Researcher: The surface this antibody Fv covers is mostly helical, with nonpolar side chains among charged ones. It belongs to a TetR/AcrR family transcriptional regulator C-terminal domain-containing protein.

Target: MRYCGRLLQLLLWSSSLRTLRMGIAEAERVPEIASGYHEAVFEAPTARISAYVSQTWGMTPEEARDTAQAIVGRTVHPELVQALLGTRKPIAEHPDKTALATDVDLNRIAASVRQLLPGKPTHS

Starting Fv: VH: EVKLEESGGGLVQPGGSMKLSCVASGFAFLFFPTNWVRQSPEKGLDWVAEINGELADGVTHYAESVKGRFTISRDDSKNSVYLQMNNLRPEDTGIYYCTPEINYLAYWGQGTLVTVSA VL: DVVMTQTPLSLPVSLGDQASISCRSSQSLLDDDGNNYLHWFLQKPGQSPKLLIYKASNRLSGVPERFSGSGSGTDFTLKISRVEAEDLGVYFCSQSLYKPLTFGGGTKLEIK

Predicted starting complex, target first:
């Protein structure tokens, strides 16, 4: 859960948002930046979460990947879209881990993640 | 637009130390592995070091020729990557490039020249 | 380490000529995903290397169609169909399948 919160916190940083907006705007002209950003920001965290949930709850690789995708989606929505469209104020300076609970709603993220995961590790 | 600027190079005596910097704009180092690659007439292009992004725990890797002498680091608040070079040798002479791993090193800065000479 | 061997070391041409540059690797660069992790760069005088072709045959956005890459496994070729003055410089191949990343020794494309 702290990993998911850190992901959102970093995405809400003004520099991250500017870079992502540039990638979206230039996707047809310079698709290599957009695809590189998508891999680093979304696919890599999904893969890391997928490996963790597979090991912790004994999910099949397919179940773990689907669960990880859902976790990432619920982590970033709606805050990322709001920030990209300018209806949410970005974090102005590089976010410190000690400000995590101030910068993001960890309770919302935790609640969303709990809905997607079984109760105890290694139970059916 | 992505911009990368290396700095900190110069002339140094063997055994000396030097710190290189790489600053980016229009791009956040935070999420990407970043490399230092050097170029010399004798060895051509030669990979030096890598630092991974923060979501990959900032893991570092080094070429065998520089292990124990060089340290790669970063300061995400300044959107910067650094290379601390100690106990420099003449064979470390070259142009040092900062290359984030976006689509197979698609972006290279202008480079900074390091000359190690008595 | 994977050794990358480029030929020729120097390639003199007239403007408008076709140019062909070879790169050979000491190990296959073809991965299980069906991609060859071989890339081509151009370094113009006084400039840093710039990517032209990635994964053997894919042109980076903005690279002219006169550049084409081909090959698989250990043998790769970069072709320039009609050399222009802006194409002059040193061409490098590189591989990214194995660590450490390694580079070819370069091929200088020059007039004469």
């Amino acid at each position: 859960m702290r990993y998911c919160g850190r992901l959102l916190q970093l995405l809400l940083w003004s520099s991250s948002l500017r870079t992502l907006r540039m990638g979206i705007a230039e996707a047809e002209r310079v698709p290599e930046i957009a695809s590189g950003y998508h891999e680093a920001v979304f696919e890599a965290p999904t893969a890391r979460i997928s490996a963790y949930v597979s090991q912790t709850w004994g999910m099949t690789p397919e179940e773990a990947r689907d669960t990880a995708q859902a976790i990432v989606g619920r982590t970033v929505h709606p805050e990322l879209v709001q920030a990209l469209l300018g209806t949410r104020k970005p974090i102005a300076e590089h976010p410190d881990k000690t400000a995590l609970a101030t910068d993001v709603d960890l309770n919302r993220i935790a609640a969303s993640v709990r809905q997607l995961l079984p109760g105890k590790p290694t139970h059916s | 637009e992505v911009k990368l600027e290396e700095s900190g190079g110069g002339l140094v005596q063997p055994g000396g130390s030097m710190k290189l910097s790489c600053v980016a704009s229009g791009f956040a180092f935070l999420f990407f592995p970043t490399n230092w690659v050097r170029q010399s007439p004798e060895k051509g292009l030669d990979w030096v070091a890598e630092i991974n992004g923060e979501l990959a725990d900032g893991v570092t890797h080094y070429a065998e020729s520089v292990k124990g002498r060089f340290t790669i680091s970063r300061d995400d608040s300044k959107n910067s990557v650094y290379l601390q070079m100690n106990n420099l040798r003449p064979e470390d002479t070259g142009i040092y490039y900062c290359t984030p791993e976006i689509n197979y090193l698609a972006y290279w800065g202008q480079g900074t020249l390091v000359t190690v000479s008595a | 380490d994977v050794v990358m061997t480029q030929t020729p070391l120097s390639l003199p041409v007239s403007l408008g000529d076709q140019a062909s540059i070879s790169c050979r690797s000491s190990q296959s660069l073809l991965d299980d995903d069906g991609n060859n992790y071989l890339h081509w760069f151009l370094q113009k005088p006084g400039q840093s290397p710039k990517l032209l072709i990635y994964k053997a045959s894919n042109r980076l956005s903005g690279v002219p169609e006169r550049f084409s890459g081909s090959g698989s496994g250990t043998d790769f070729t970069l072709k320039i169909s009609r050399v222009e003055a802006e194409d002059l410089g040193v061409y490098f191949c590189s591989q990214s399948l194995y660590k450490p990343l390694t580079f070819g020794g370069g091929t200088k494309l020059e007039i004469k």

Modeller: All structures and effects here are computed from structure predictions, not measured. H: and L: mark the antibody's heavy and light chains, each numbered sequentially, and unprefixed residues are the target's. Each candidate is compared with the parent sequence, the best design so far.

Researcher: Take H:leucine 55 to aspartate with L:serine 61 to isoleucine. The leucine, in CDR-H2, rests against Tyr3, Leu7 and Leu10, its backbone hydrogen-bonding to Arg48. The serine, in CDR-L2, hydrogen-bonds to Glu32. Is binding preserved?

Modeller: No, predicted binding is greatly reduced, and no reliable complex emerges. Burying a charge or losing the serine's hydroxyl could each be responsible.

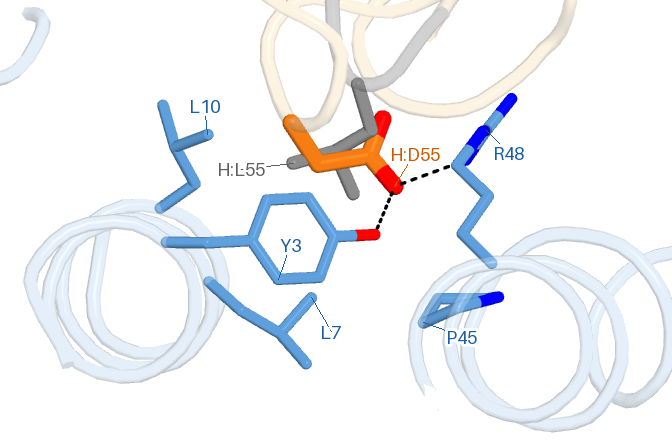
H:leucine 55 to aspartate, with the old side chain gray, the new one orange, and target residues including Tyr3, Leu7 and Leu10 blue. Throughout, dashed lines are the polar contacts of just the one model drawn; the text goes by what most predictions agree on, which may be fewer bonds.

Researcher: In CDR-H1, H:Leu30 touches Leu10 and Trp13, while H:Phe31 touches Leu10, Leu11, Ser16 and Val41. Suppose H:leucine 30 to alanine and H:phenylalanine 31 to lysine were present. Would this be a poorer binder?

Modeller: Yes, a far poorer one is predicted, with its placement uncertain. Both replacements probably sacrifice hydrophobic packing.

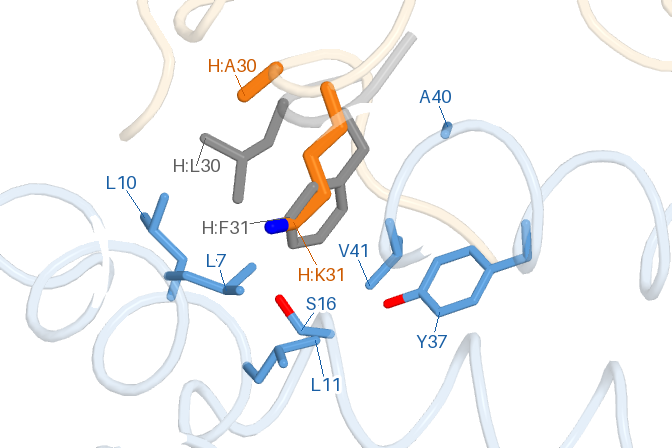
H:leucine 30 to alanine and H:phenylalanine 31 to lysine, laid onto the parent's pose near Leu10, Leu11 and Val41.

Researcher: H:Glu54 forms a salt bridge with Arg6 and touches Leu10; L:Leu60 touches Glu32. Up, down or flat: how does H:glutamate 54 to aspartate with L:leucine 60 to phenylalanine affect binding?

Modeller: Flat, as modelled, so the parent sequence stays. Both new residues keep those contacts, suggesting that a shorter acid suffices for Arg6.

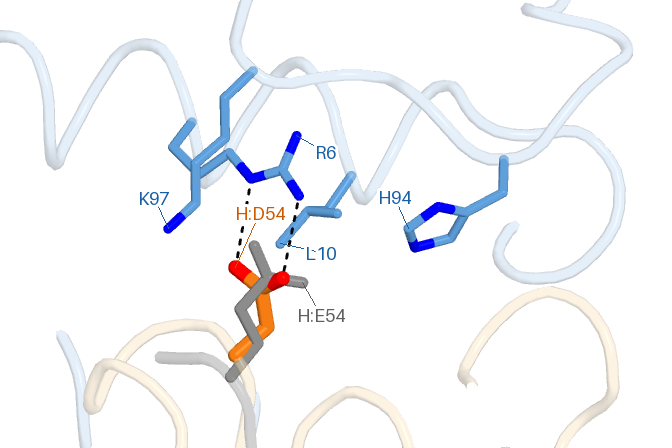
H:glutamate 54 to aspartate, with Arg6 and Leu10.

Researcher: H:Tyr107, in CDR-H3, contacts Ile33, and H:Leu55 has its nonpolar patch. H:leucine 55 to histidine with H:tyrosine 107 to leucine would impair recognition. True?

Modeller: True, predicted recognition is severely impaired, with no dependable arrangement. Histidine may be too polar for that patch, though losing the tyrosine could also matter.

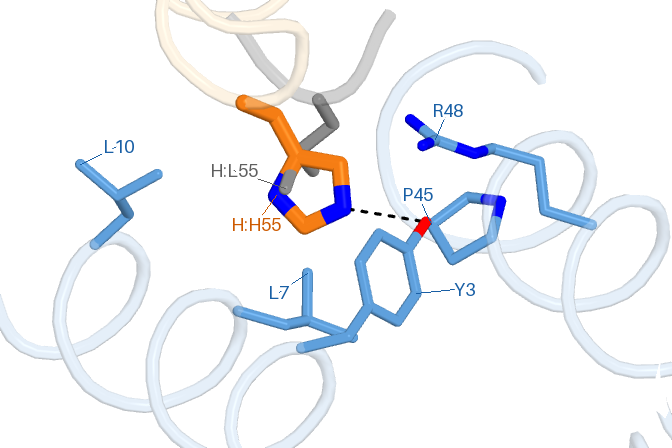
H:leucine 55 to histidine, with Tyr3, Leu7 and Leu10.

Researcher: Is binding preserved with H:leucine 55 to valine alone, at that same contact with Tyr3, Leu7 and Leu10?

Modeller: No, it is predicted to fall, and the new contacts are uncertain. Valine is nonpolar but shorter and branched nearer the backbone, so reach and shape probably count.

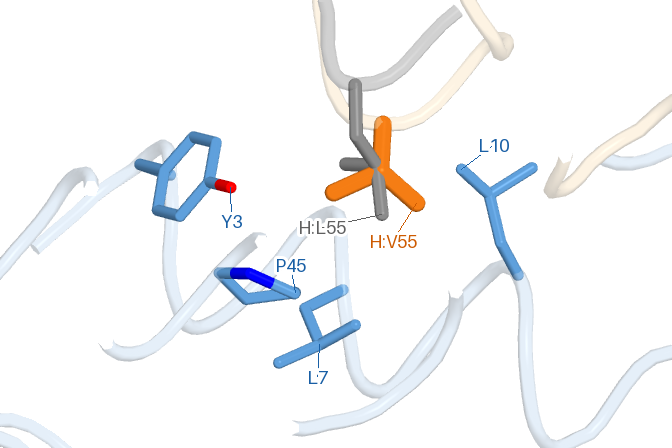
H:leucine 55 to valine, with Tyr3, Leu7 and Leu10.

Researcher: H:Ala28, in CDR-H1, grazes Ser15 and Thr19; H:Gly53, in CDR-H2, has no consistent target contact. Suppose H:alanine 28 to leucine and H:glycine 53 to serine were present. A poorer binder?

Modeller: No, a better one is predicted, and both enter the parent sequence. H:Leu28 lies against Trp13, Ser15 and Ser16, with a backbone hydrogen bond to Tyr37, and H:Asp57 gains a salt bridge to Lys97. H:Ser53 still lacks a steady partner. The leucine plausibly fills spare space, but its effect isn't isolated.

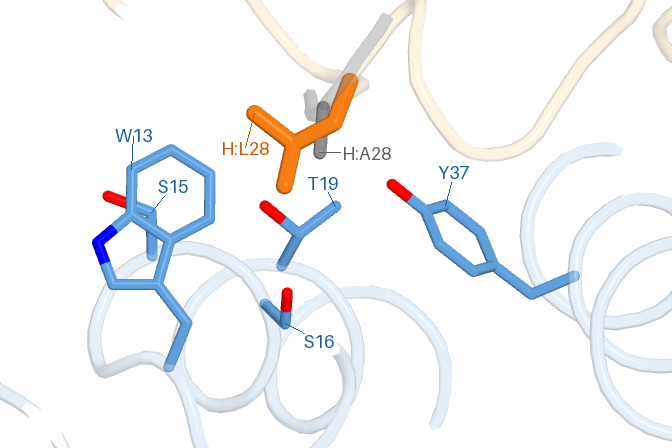
H:alanine 28 to leucine, with Trp13, Ser15, Ser16 and Tyr37.

Researcher: H:Ala56 brushes Arg48; H:Asn103, in CDR-H3, touches Glu32 and hydrogen-bonds to its backbone. Up, down or flat for H:alanine 56 to isoleucine with H:asparagine 103 to aspartate?

Modeller: Sharply down in the prediction. H:Ile56 reaches Ala44 and Pro45, its backbone bonding to Arg48, but H:Asp103 hardly meets Glu32, and H:Leu28 loses its bond to Tyr37. Repulsion between the acids is plausible, as is displacement by the bulkier isoleucine.

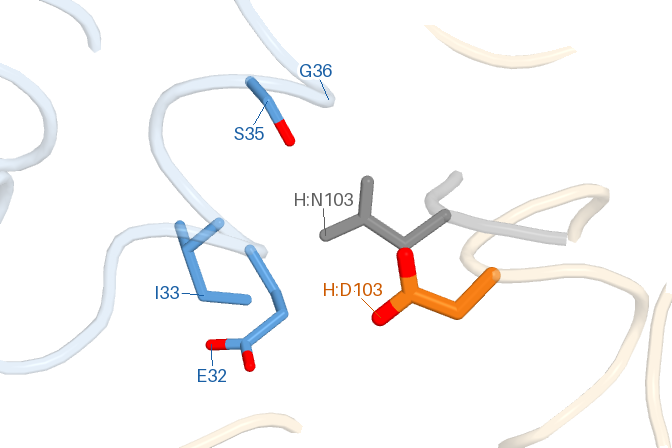
H:asparagine 103 to aspartate, with Glu32 and Ile33.

Researcher: In this parent sequence, H:Leu55 touches Arg6 as well as Tyr3, Leu7 and Leu10. H:leucine 55 to lysine would impair recognition. True?

Modeller: True, modelled recognition suffers greatly, and the candidate cannot be placed reliably. A positive charge probably suits neither the leucines nor Arg6.

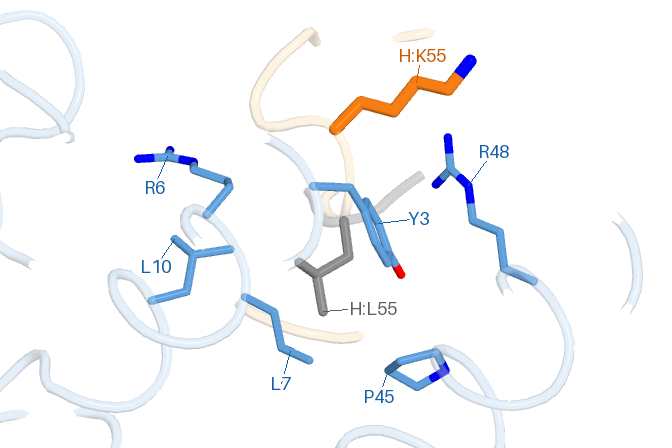
H:leucine 55 to lysine, with Arg6, Leu7, Leu10 and Arg48.

Researcher: Is binding preserved with H:leucine 55 to tryptophan, on the same patch?

Modeller: No, computed binding is reduced. Tryptophan keeps Tyr3, Leu7, Leu10 and the Arg48 bond, adding Pro45 and a hydrogen bond to Ala40's backbone. However, H:Phe31 loses Tyr37, H:Asp57 loses Lys97, and H:Ile102 loses Gly36. The large ring may fit at the expense of other contacts.

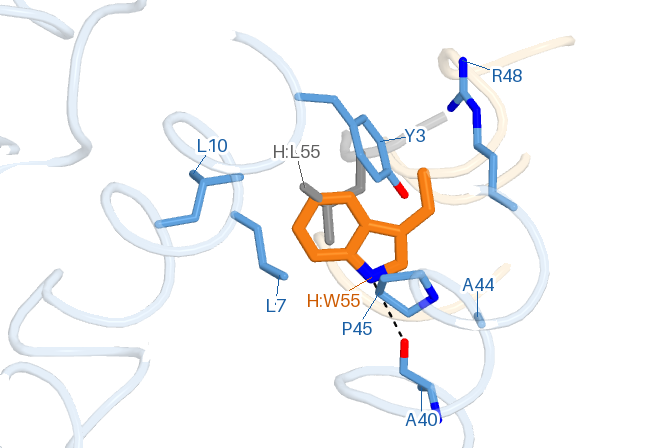
H:leucine 55 to tryptophan, with Leu7, Leu10, Ala40 and Pro45.

Researcher: H:Phe32, in CDR-H1, covers Gly36, Tyr37 and Ala40; H:Tyr107 meets Ile33. Suppose H:phenylalanine 32 to asparagine and H:tyrosine 107 to phenylalanine were present. A poorer binder?

Modeller: Yes, a much poorer one is expected. H:Asn32 retains only Ala40, H:Phe107 scarcely reaches Ile33, and H:Leu28 loses contacts too. A small amide probably covers this helix poorly, though either replacement could contribute.

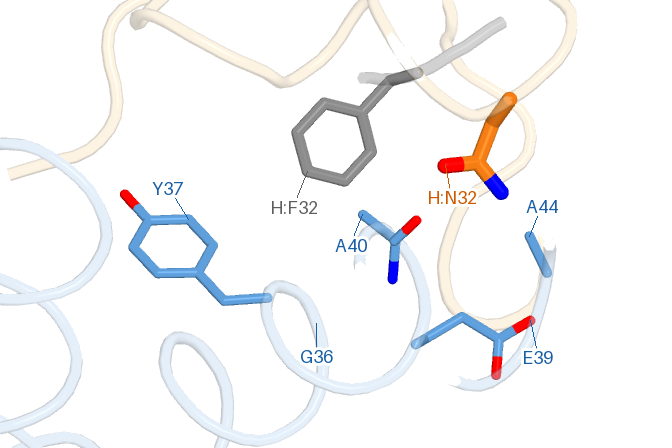
H:phenylalanine 32 to asparagine, with Gly36, Tyr37 and Ala40.

Researcher: L:Leu60 sits against Glu32. Up, down or flat for L:leucine 60 to tyrosine?

Modeller: Flat by prediction, so it isn't kept. Tyrosine also rests on Glu32, while H:Asp57 loses its salt bridge to Arg48. The position appears to have room for a ring.

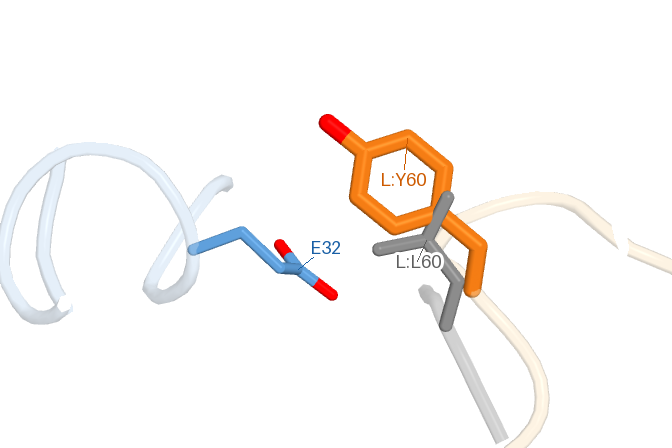
L:leucine 60 to tyrosine, with Glu32.

Researcher: H:Phe31 currently nestles among Leu10, Leu11, Ser16, Tyr37 and Val41. H:phenylalanine 31 to leucine would impair recognition. True?

Modeller: True, the predicted loss is large. Leucine only skims Ala40 and Val41, and new CDR-H3 contacts with Ile33 and Tyr37 don't compensate. This site seems to need the ring's size and shape as well as its hydrophobicity.

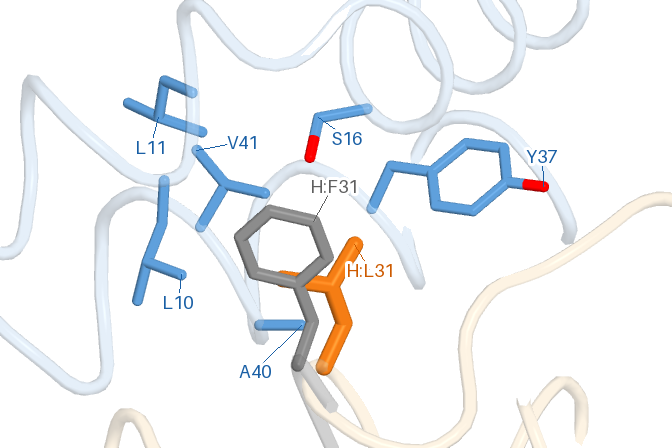
H:phenylalanine 31 to leucine, with Leu10, Leu11, Tyr37 and Val41.

Researcher: H:Asn103 has that hydrogen bond to Glu32's backbone. Is binding preserved with H:asparagine 103 to alanine?

Modeller: Preserved and improved in the prediction, so alanine joins the parent sequence. It touches Glu32 without the bond. H:Leu28 trades Trp13 and Ser15 for Thr19 and Tyr37, and H:Phe31 trades Ser16 for Leu7. The smaller side chain may let the loops settle better.

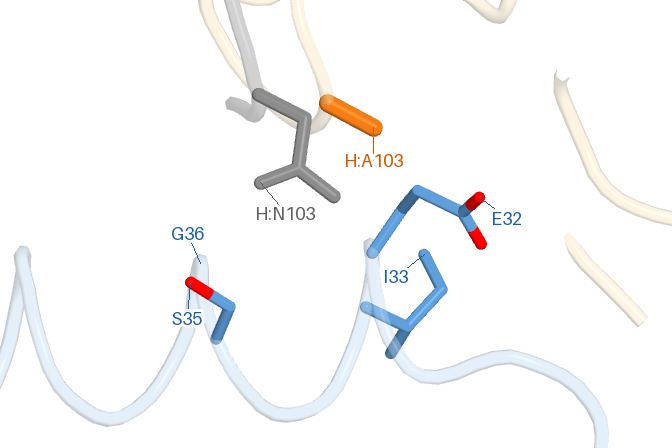
H:asparagine 103 to alanine, with Glu32 and Ile33.

Researcher: L:Leu60 still touches Glu32; L:Lys99, in CDR-L3, makes no lasting target contact. Suppose L:leucine 60 to phenylalanine and L:lysine 99 to leucine were present. A poorer binder?

Modeller: No, a better one as modelled, and both are carried forward. L:Phe60 meets Glu32, L:Leu99 has no steady partner, and L:Ser61 gains Val30. These contacts don't clearly explain the gain, and phenylalanine appeared earlier in a neutral pair, so neither replacement can take sole credit.

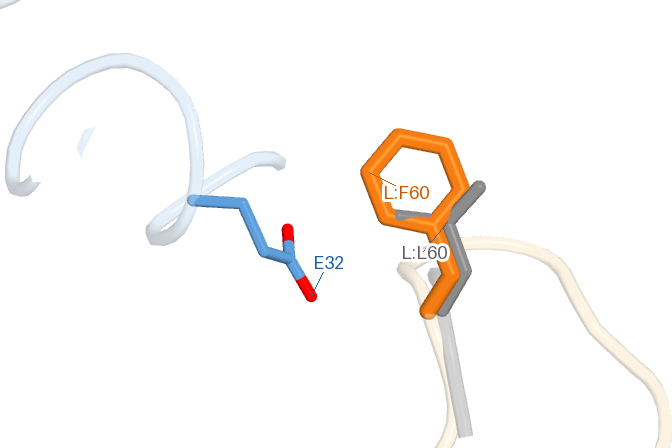
L:leucine 60 to phenylalanine, with Glu32.

Researcher: With that ring now against Glu32, is binding up, down or flat for L:phenylalanine 60 to proline?

Modeller: Down, in the prediction. Proline makes little contact with Glu32, L:Tyr54 loses its hydrogen bond and packing there, and L:Ser61 loses Val30. Its compact, rigid ring may cover less surface and distort the loop.

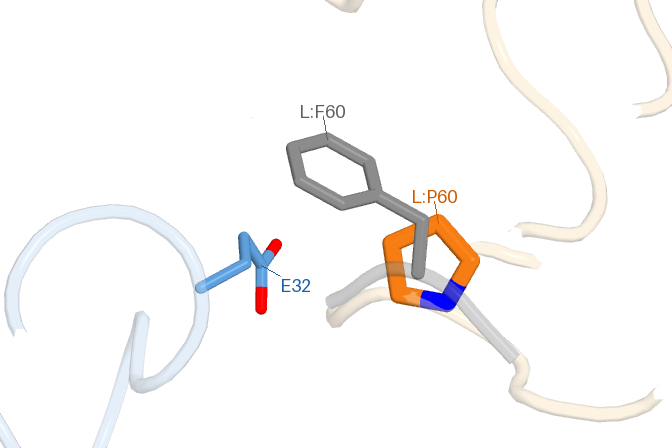
L:phenylalanine 60 to proline, with Glu32.

Researcher: Which design is best overall?

Modeller: The one carrying H:Leu28, H:Ser53, H:Ala103, L:Phe60 and L:Leu99. Its interface is confidently modelled, and its predicted binding is far better than the starting design's.

Final Fv: VH: EVKLEESGGGLVQPGGSMKLSCVASGFLFLFFPTNWVRQSPEKGLDWVAEINSELADGVTHYAESVKGRFTISRDDSKNSVYLQMNNLRPEDTGIYYCTPEIAYLAYWGQGTLVTVSA VL: DVVMTQTPLSLPVSLGDQASISCRSSQSLLDDDGNNYLHWFLQKPGQSPKLLIYKASNRFSGVPERFSGSGSGTDFTLKISRVEAEDLGVYFCSQSLYLPLTFGGGTKLEIK

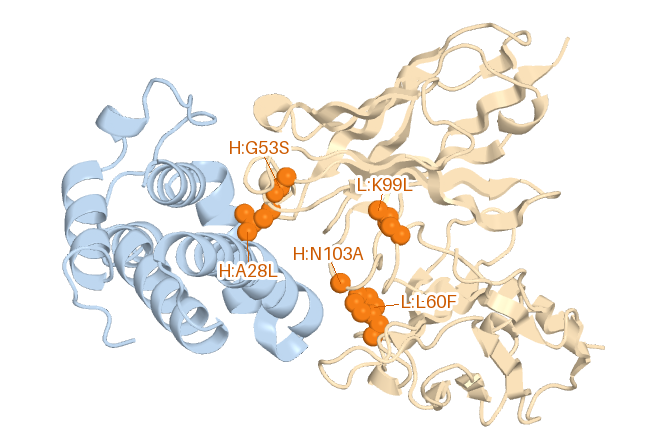
The whole final complex, with the target pale blue, the binder pale orange, and side chains that differ from the start as orange spheres.

Researcher: What does this target want from a binder?

Modeller: The predictions favor a closely fitted hydrophobic core: phenylalanine at H:31 against Leu7, Leu11 and Val41, and leucine at H:55 against Tyr3, Leu7 and Leu10. Paired replacements also suggest leucine at H:28 and phenylalanine at H:32, both against Tyr37.

Around that core, the best model has acids at H:54 and H:57 facing Arg6, Lys97 and Arg48, and H:Tyr107 on Ile33. Near Glu32, the predictions favor a small, neutral residue at H:103, retain hydrogen bonds from L:Tyr54 and L:Ser61, and accept leucine or an aromatic ring at L:60.

They disfavor charge or a different size at H:55, a smaller side chain at H:31, proline at L:60 and, less certainly, a polar residue at H:32 or an acid at H:103.